The starting design was a 118-residue nanobody that sat against an AraC family transcriptional regulator from an unclassified Bradyrhizobium, touching it with all three CDR loops and part of the framework. The target sequence may represent just one domain of that protein.

Target: MVMRFRELIEQHYRDHPPLGFYARKLGVTTARLNSCCRVTTGRSSLALINDRLLTEAKRSLLYSDMTVNEIGVALGYDDAAYFNRFFSRRVGLPPGRFRDTPYLGTAEVDRVHWIKLEL

Starting nanobody: QVQLQESGGGLVQAGGSLRLSCAASGSIFSRRWMGWYRQAPGKEREFVAAISRSGITDYADSVKGRFTISRDNAKNTVYLQMNSLKPEDTAVYYCAVFRPASGEYHYWGQGTQVTVSS

Predicted complex (target, then binder):
């Protein structure tokens, strides 16, 4: 189930579907979907969706010349303020700051050892 | 904030059709999933249909093939065309907007009554 959920997230994450959409595609309730995600990954279903959005935001900031506003729009956020808050709360830095300090954004390394003193 | 106004409900005989409308105030609706829920007396609220900004649709099994959701992003309006109506479709129909921060649909307005007589 969680593998199929991740595949659906990949197809739809930019469109911000409600959990009910994913649950219906998988033939389960939203409660069942969330329970399976927590058992399998230790994270809620909503957290897995947000993780994919966050990963793509980081990739766009580091590996493209898109503006912060363009990234927010491409990821389907309503406005730049909402995208900024979403990103900042989860990364600990505003998107523009993250782009300027890539050593704090090396998600491929153990960021807990590097960033938790700042969070 | 955001206000939703449902309209188009009424009394109709079984097999008939109705078209519901939901006009939204504010530009934020052009970017969000919008949809319809319904609640019959003594029952829990039930998902009916939803549509994304880009036109991806989602339907409850009980209405698939009979109901069609559409939207006009320029007018911030979502529509529900209800065909082949049955007495079990009798309910108050609520327009809903998805709130990403909450992870669920948020309801506004008072709803519109749909009554299907046999």
């Amino acid at each position: 189930m969680v593998m199929r959920f991740r595949e659906l997230i990949e197809q739809h994450y930019r469109d911000h579907p409600p959990l009910g959409f994913y649950a219906r595609k998988l033939g389960v309730t939203t409660a069942r979907l969330n329970s399976c995600c927590r058992v399998t990954t230790g994270r809620s279903s909503l957290a897995l969706i947000n993780d994919r959005l966050l990963t793509e935001a980081k990739r766009s900031l580091l590996y493209s010349d898109m503006t912060v506003n363009e990234i927010g729009v491409a990821l389907g956020y309503d406005d730049a303020a909402y995208f900024n808050r979403f990103f900042s709360r989860r990364v600990g830095l505003p998107p523009g700051r993250f782009r300027d300090t890539p050593y704090l954004g090396t998600a491929e390394v153990d960021r807990v050892h590097w960033i938790k003193l700042e969070l | 904030q955001v206000q939703l106004q449902e309209s188009g409900g009424g009394l109709v005989q079984a097999g008939g059709s109705l078209r519901l409308s939901c006009a939204a105030s504010g530009s934020i609706f052009s970017r969000r999933w919008m949809g319809w829920y319904r609640q019959a007396p003594g029952k829990e609220r039930e998902f009916v249909a939803a549509i994304s900004r880009s036109g991806i649709t989602d339907y409850a099994d009980s209405v698939k093939g009979r109901f069609t959701i559409s939207r006009d992003n320029a007018k911030n309006t979502v529509y529900l065309q209800m065909n082949s109506l049955k007495p079990e479709d009798t309910a108050v129909y609520y327009c809903a907007v998805f709130r990403p921060a909450s992870g669920e649909y948020h309801y506004w307005g008072q709803g519109t009554q749909v009554t299907v007589s046999s």

Every structure and binding outcome described here came from a prediction model, and none was measured. Residues are numbered sequentially along each chain, without an antibody numbering scheme.

In CDR1, I28, R31 and R32 gathered around target D78, with R32 forming a salt bridge. W33 hydrogen-bonded to the backbone of target D15 and H16 and lay against target P17, P18 and F21. In CDR2, S52 hydrogen-bonded to target D15, I56 rested on target F21, and D58 touched target F21 while forming a salt bridge with target R24, which framework F47 also contacted. In CDR3, F98 covered target P17 and P18, Y105 also met that P18, and the backbone of A101 hydrogen-bonded to target Y82. Each step mutated the baseline, meaning the best nanobody so far, which at first was this one.

The first step, G to Y at position 103, was expected to hurt. Neither residue made steady contact with the target, so the contacts offered no explanation. Glycine permits unusual backbone angles, and tyrosine may have suited this part of CDR3 less well.

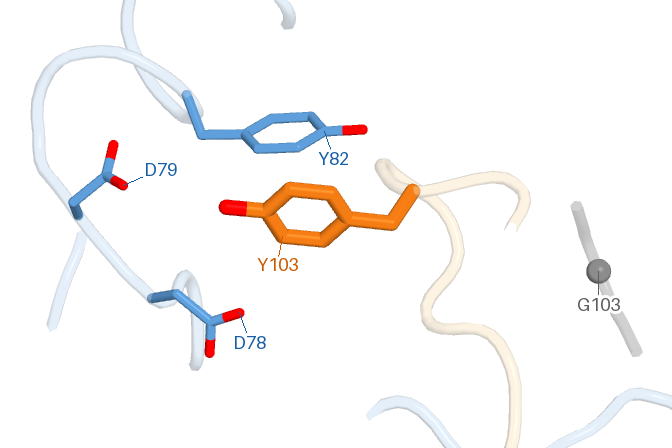
G to Y at position 103 near target D78, D79 and Y82, with the old binder laid onto the new pose; close-ups show old side chains in gray, new ones in orange and target residues in blue. These views use one predicted model apiece and draw its polar contacts as dashes; the text goes by what most predictions agree on, which may be fewer bonds.

Pairing I to V at position 28 with D to V at position 58 had a strongly negative predicted effect. The model could no longer place the nanobody with confidence. I28 had rested on target D78, and D58 had paired with target R24. Valine cannot form a salt bridge, which made position 58 a plausible cause, though the mutations were not separated.

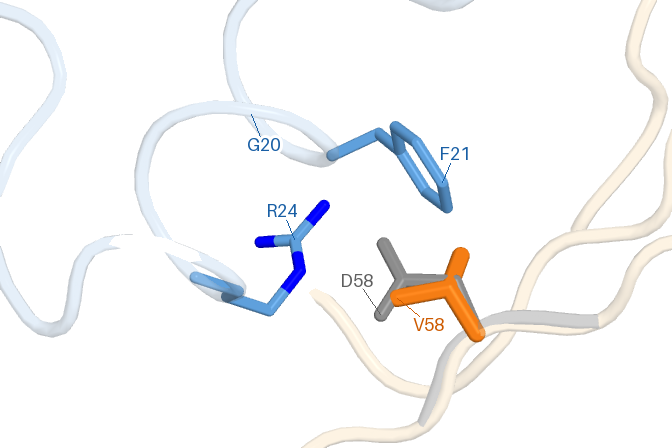
D to V at position 58, laid onto the earlier pose beside target G20, F21 and R24.

With S to Y at position 52 and G to M at position 103, the nanobody was far less likely to bind, by the model. Again no reliable pose emerged. S52 had hydrogen-bonded to target D15, while G103 had no steady partner. Both replacements were much larger, so crowding or a distorted loop was possible.

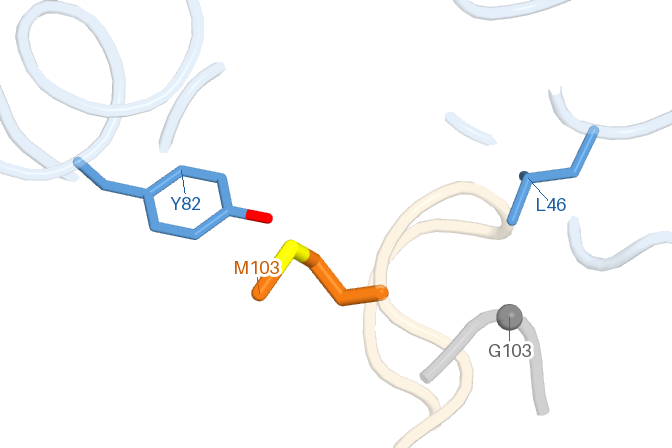
G to M at position 103, laid onto the earlier pose near target L46 and Y82.

The next step combined R to F at position 31 with D to V at position 58 and was expected to hurt badly. The pose was too uncertain to read new contacts from. R31 had lain against target D78 and bonded to its backbone. Valine at 58 had now accompanied this result with different partners, adding to the suspicion that the aspartate mattered.

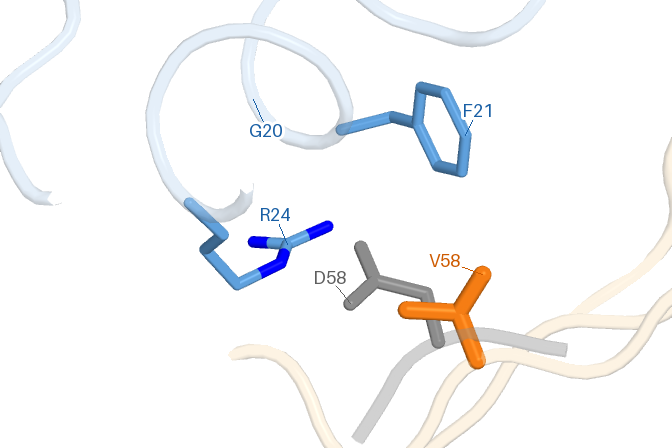
D to V at position 58 with target G20, F21 and R24.

R to Y at position 53, together with Y to F at position 105, left the prediction about level. Position 53 had no steady contact either way. F105 lay on target P18 as the tyrosine had, suggesting that this contact needed only the ring. The starting design remained the baseline.

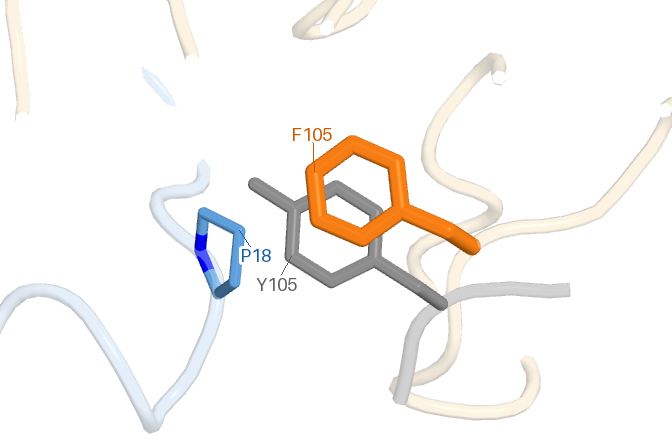
Y to F at position 105 beside target P18.

A to N at position 101 was expected to help. Alanine had offered only a backbone hydrogen bond to target Y82. N101 bonded to target N50 through its backbone, made further hydrogen bonds to target N50 and Y77, and nestled against target Y77 and F86. The backbone of binder P100 took over the bond to target Y82. An amide can both donate and accept hydrogen bonds, which probably suited this partly polar, partly aromatic site. The mutation entered the baseline.

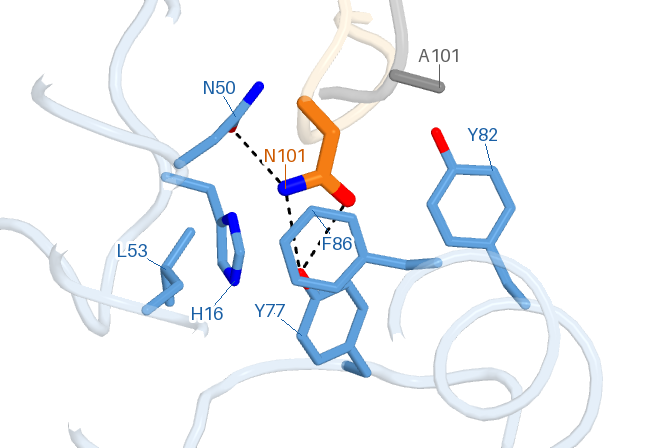
A to N at position 101 among target H16, N50, Y77, Y82 and F86, with the old binder laid onto the new pose.

The predicted effect of N to S at position 101 with G to K at position 103 was strongly negative. S101 merely touched target Y82, giving up the contacts with target N50, Y77 and F86. K103 lost glycine's faint contact with target L46, and binder Y105 left target P18. Serine was probably too short to stand in for asparagine, although the lysine may have contributed.

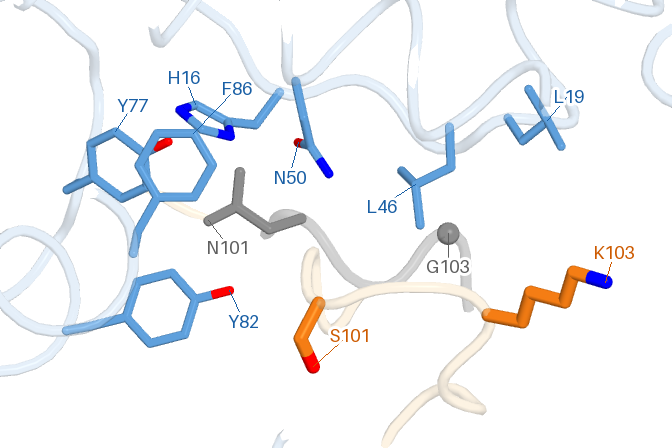
N to S at position 101 and G to K at position 103, with target L46, N50, Y77, Y82 and F86.

D to L at position 58 and Y to F at position 105 made binding much less likely, by the model. Leucine lay against target G20 and R24 but could not keep the salt bridge, and binder F47 lost touch with that arginine. F105 still met target P18. Since it had appeared earlier in a neutral pair, the leucine was the likelier cause.

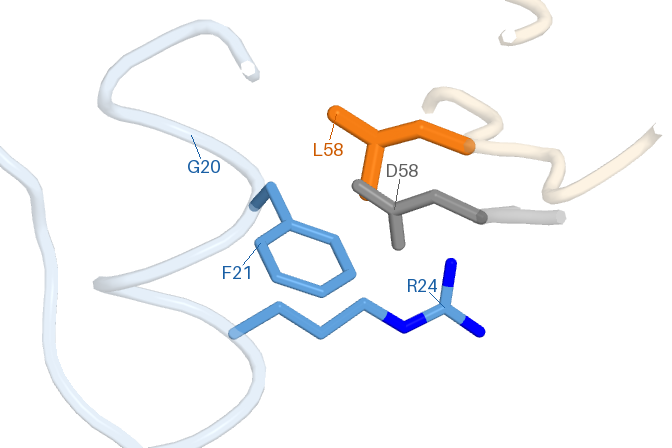
D to L at position 58 beside target G20, F21 and R24.

For S to G at position 52 with R to F at position 53, the predicted effect was positive. Neither position made steady contact before or after, since S52 had already lost its bond to target D15 in the baseline. Elsewhere, binder S30 gained a hydrogen bond to target D78, while binder R32 lost its salt bridge there. The benefit may have come indirectly through loop shape, and both mutations were carried forward.

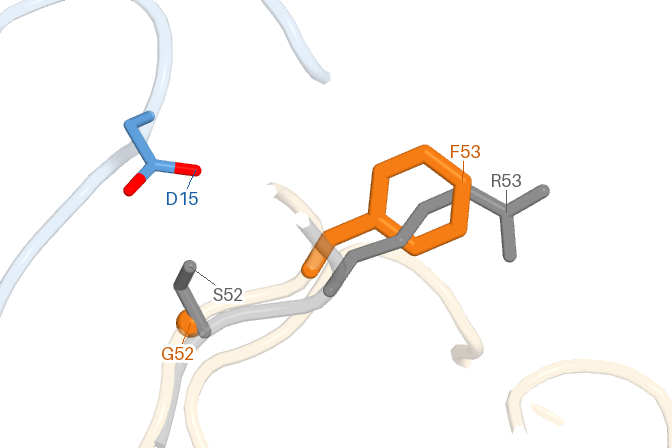
S to G at position 52 and R to F at position 53 near target D15.

A step joining D to E at position 58 with P to F at position 100 was expected to hurt greatly. Glutamate preserved the salt bridge to target R24. F100 kept proline's contacts with target H16 and Y82 and also reached target Y77 and D78. However, binder F98 left target P17, binder R99 left target Y82, and R32 replaced S30 in bonding to target D78. The longer acid or the loss of proline's rigidity could have outweighed the added contacts.

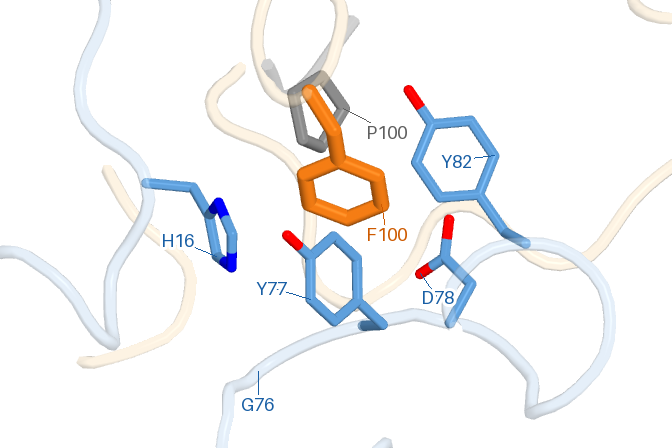
P to F at position 100 among target H16, G76, Y77, D78 and Y82.

F to R at position 53 with G to D at position 103 made little predicted difference. R53 formed a salt bridge with target D15, and D103 only grazed target L46, as glycine had. Binder R32 regained its bridge to target D78, but S30 and R31 lost hydrogen bonds there, and R99 left target Y82. Gains and losses may have cancelled, and the baseline stood.

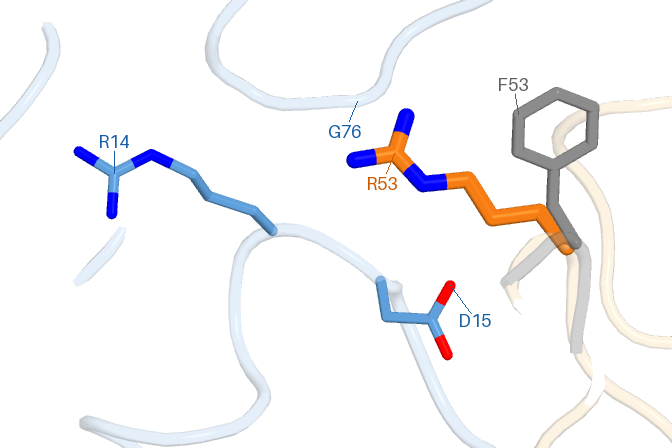
F to R at position 53 near target R14, D15 and G76.

The nanobody became far less likely to bind, by the model, with D to Q at position 58 and N to F at position 101. Glutamine hydrogen-bonded to target R24 and the backbone of target F21 but lacked the charge for a salt bridge. F101 touched only target H16, abandoning asparagine's hydrogen bonds. Binder S30 and R31 also lost contacts with target D78, although R32 bridged to it. Either mutation could have been costly.

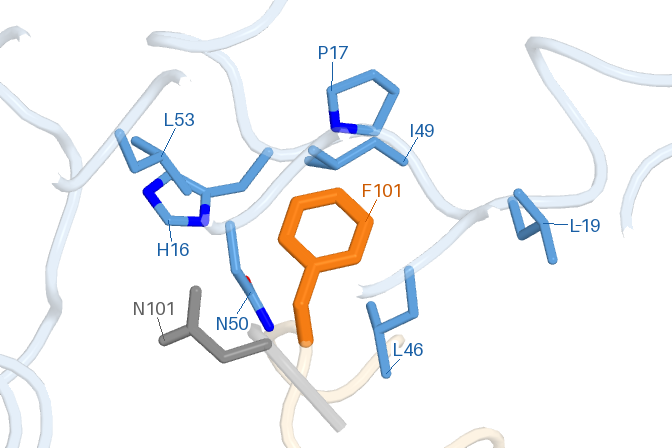
N to F at position 101 with target H16, L46, I49, N50 and L53.

S to T at position 30 plus S to E at position 102 had a negative predicted effect. S30 had hydrogen-bonded to target D78, whereas threonine scarcely reached it, perhaps hindered by its extra methyl group. E102 traded a slight touch on target L46 for a hydrogen bond to target Y82, which binder R99 stopped contacting. The R32 salt bridge returned but apparently did not compensate.

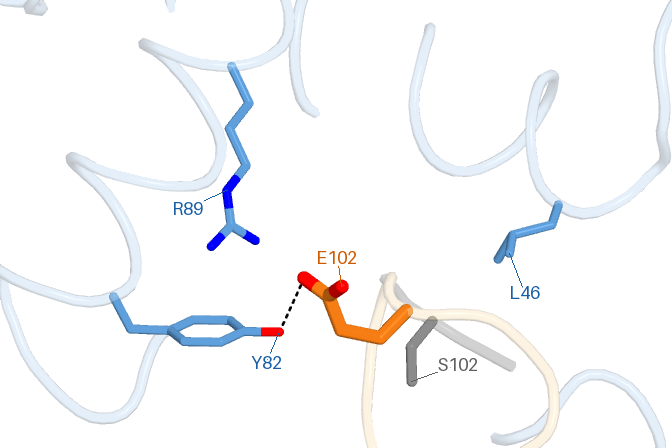
S to E at position 102 near target L46, Y82 and R89.

D to S at position 58 and R to K at position 99 were together expected to hurt. Serine hydrogen-bonded to target R24 but gave up the salt bridge and the contact with target F21. Lysine only brushed target Y82, where arginine, with its flat charged end, had lain against it. Both contacts seemed poorer for the exchange.

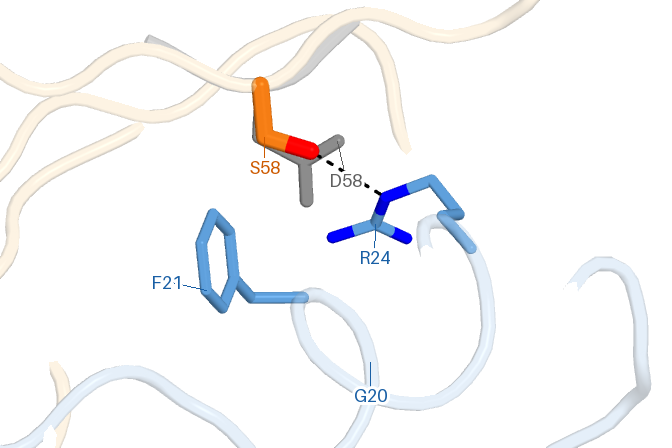
D to S at position 58 beside target G20, F21 and R24.

On its own, P to W at position 100 made binding less likely, by the model. Tryptophan contacted target H16, Y77 and Y82 but lost the backbone bond to Y82. Its neighbours suffered too: F98 left target P17, R99 left target Y82, and N101 lost its backbone bond to target N50. The resemblance to the F100 variant suggested that proline held CDR3 in a shape that large rings disturbed.

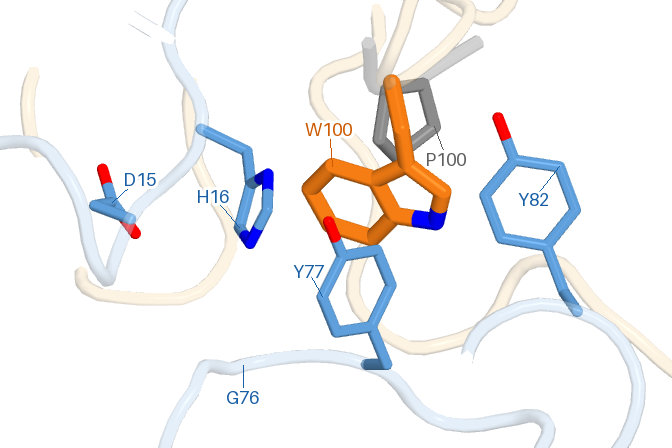
P to W at position 100 among target D15, H16, G76, Y77 and Y82.

The predicted effect was negative for R to V at position 32 with N to Q at position 101. Valine lost arginine's marginal contact with target Y82. Glutamine lay against target H16 and Y77 without asparagine's hydrogen bonds, and binder P100 lost its bond to target Y82. Binder W33 and S54 gained bonds to target H16 and D15, respectively. Even so, an amide one carbon longer appeared to fit the site poorly.

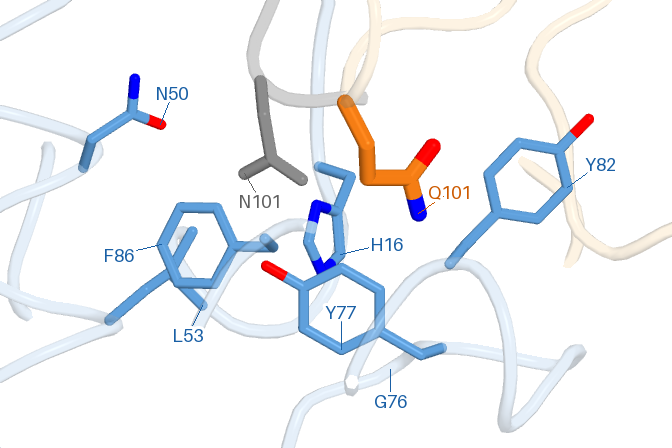
N to Q at position 101 with target H16, N50, Y77, Y82 and F86.

I to N at position 56 with G to D at position 103 was expected to help. N56 gave up isoleucine's contact with target F21 and lightly touched target H12 and D15, while D103 still only skimmed target L46. Binder S54 gained a hydrogen bond to target D15 and binder D58 gained one to the backbone of target F21, though S30 lost one to target D78. CDR2 may have settled more favorably, but neither mutation was tested alone. Both were kept.

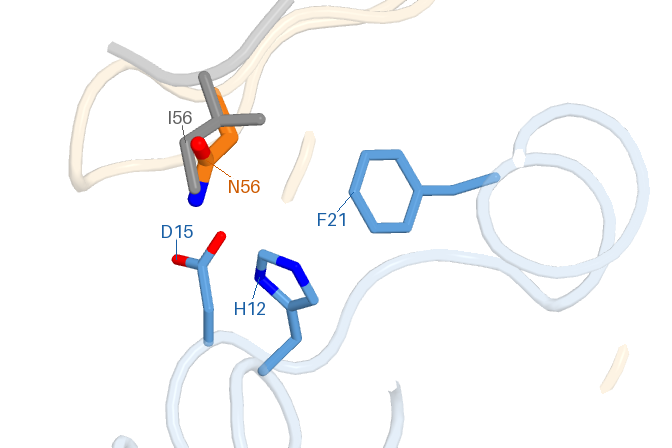
I to N at position 56 near target H12, D15 and F21.

That baseline was the best design overall, carrying G52, F53, N56, N101 and D103. By the model, it was far more likely to bind than the starting nanobody, and its interface was predicted with confidence.

Final nanobody: QVQLQESGGGLVQAGGSLRLSCAASGSIFSRRWMGWYRQAPGKEREFVAAIGFSGNTDYADSVKGRFTISRDNAKNTVYLQMNSLKPEDTAVYYCAVFRPNSDEYHYWGQGTQVTVSS

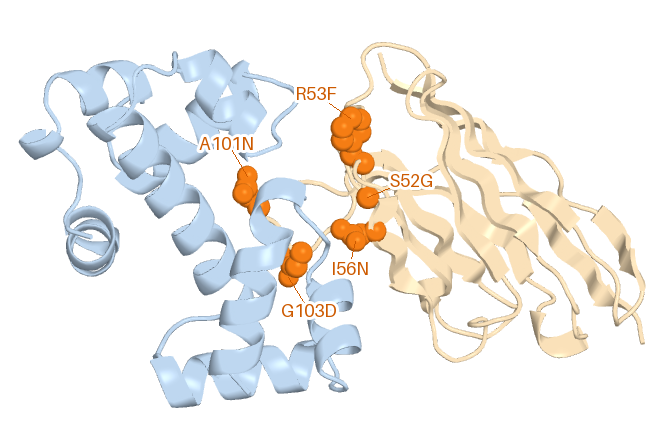
The final complex, with the target in pale blue, the binder in pale orange and side chains that differ from the start as orange spheres.

For this target, the predictions favored asparagine at binder position 101, hydrogen-bonding to target N50 and Y77 beside target F86, and proline at 100, with its backbone bonded to target Y82. They also favored aspartate at 58 against target R24. Every variant replacing it fared worse, even with glutamate, although each carried another mutation. Binder W33 and F98 supplied aromatic cover for target P17 and P18, and F47 met target R24, but none was varied. Around them, S30 and R31 held target D78, S54 bonded to target D15, and R99 lay on target Y82. Glycine at 52 with phenylalanine at 53, and asparagine at 56 with aspartate at 103, were favored as pairs despite little direct contact. The predictions argued against large rings at 100, a shorter, longer or aromatic substitute for N101, loss of the short acid at 58, and probably bulky residues at 103.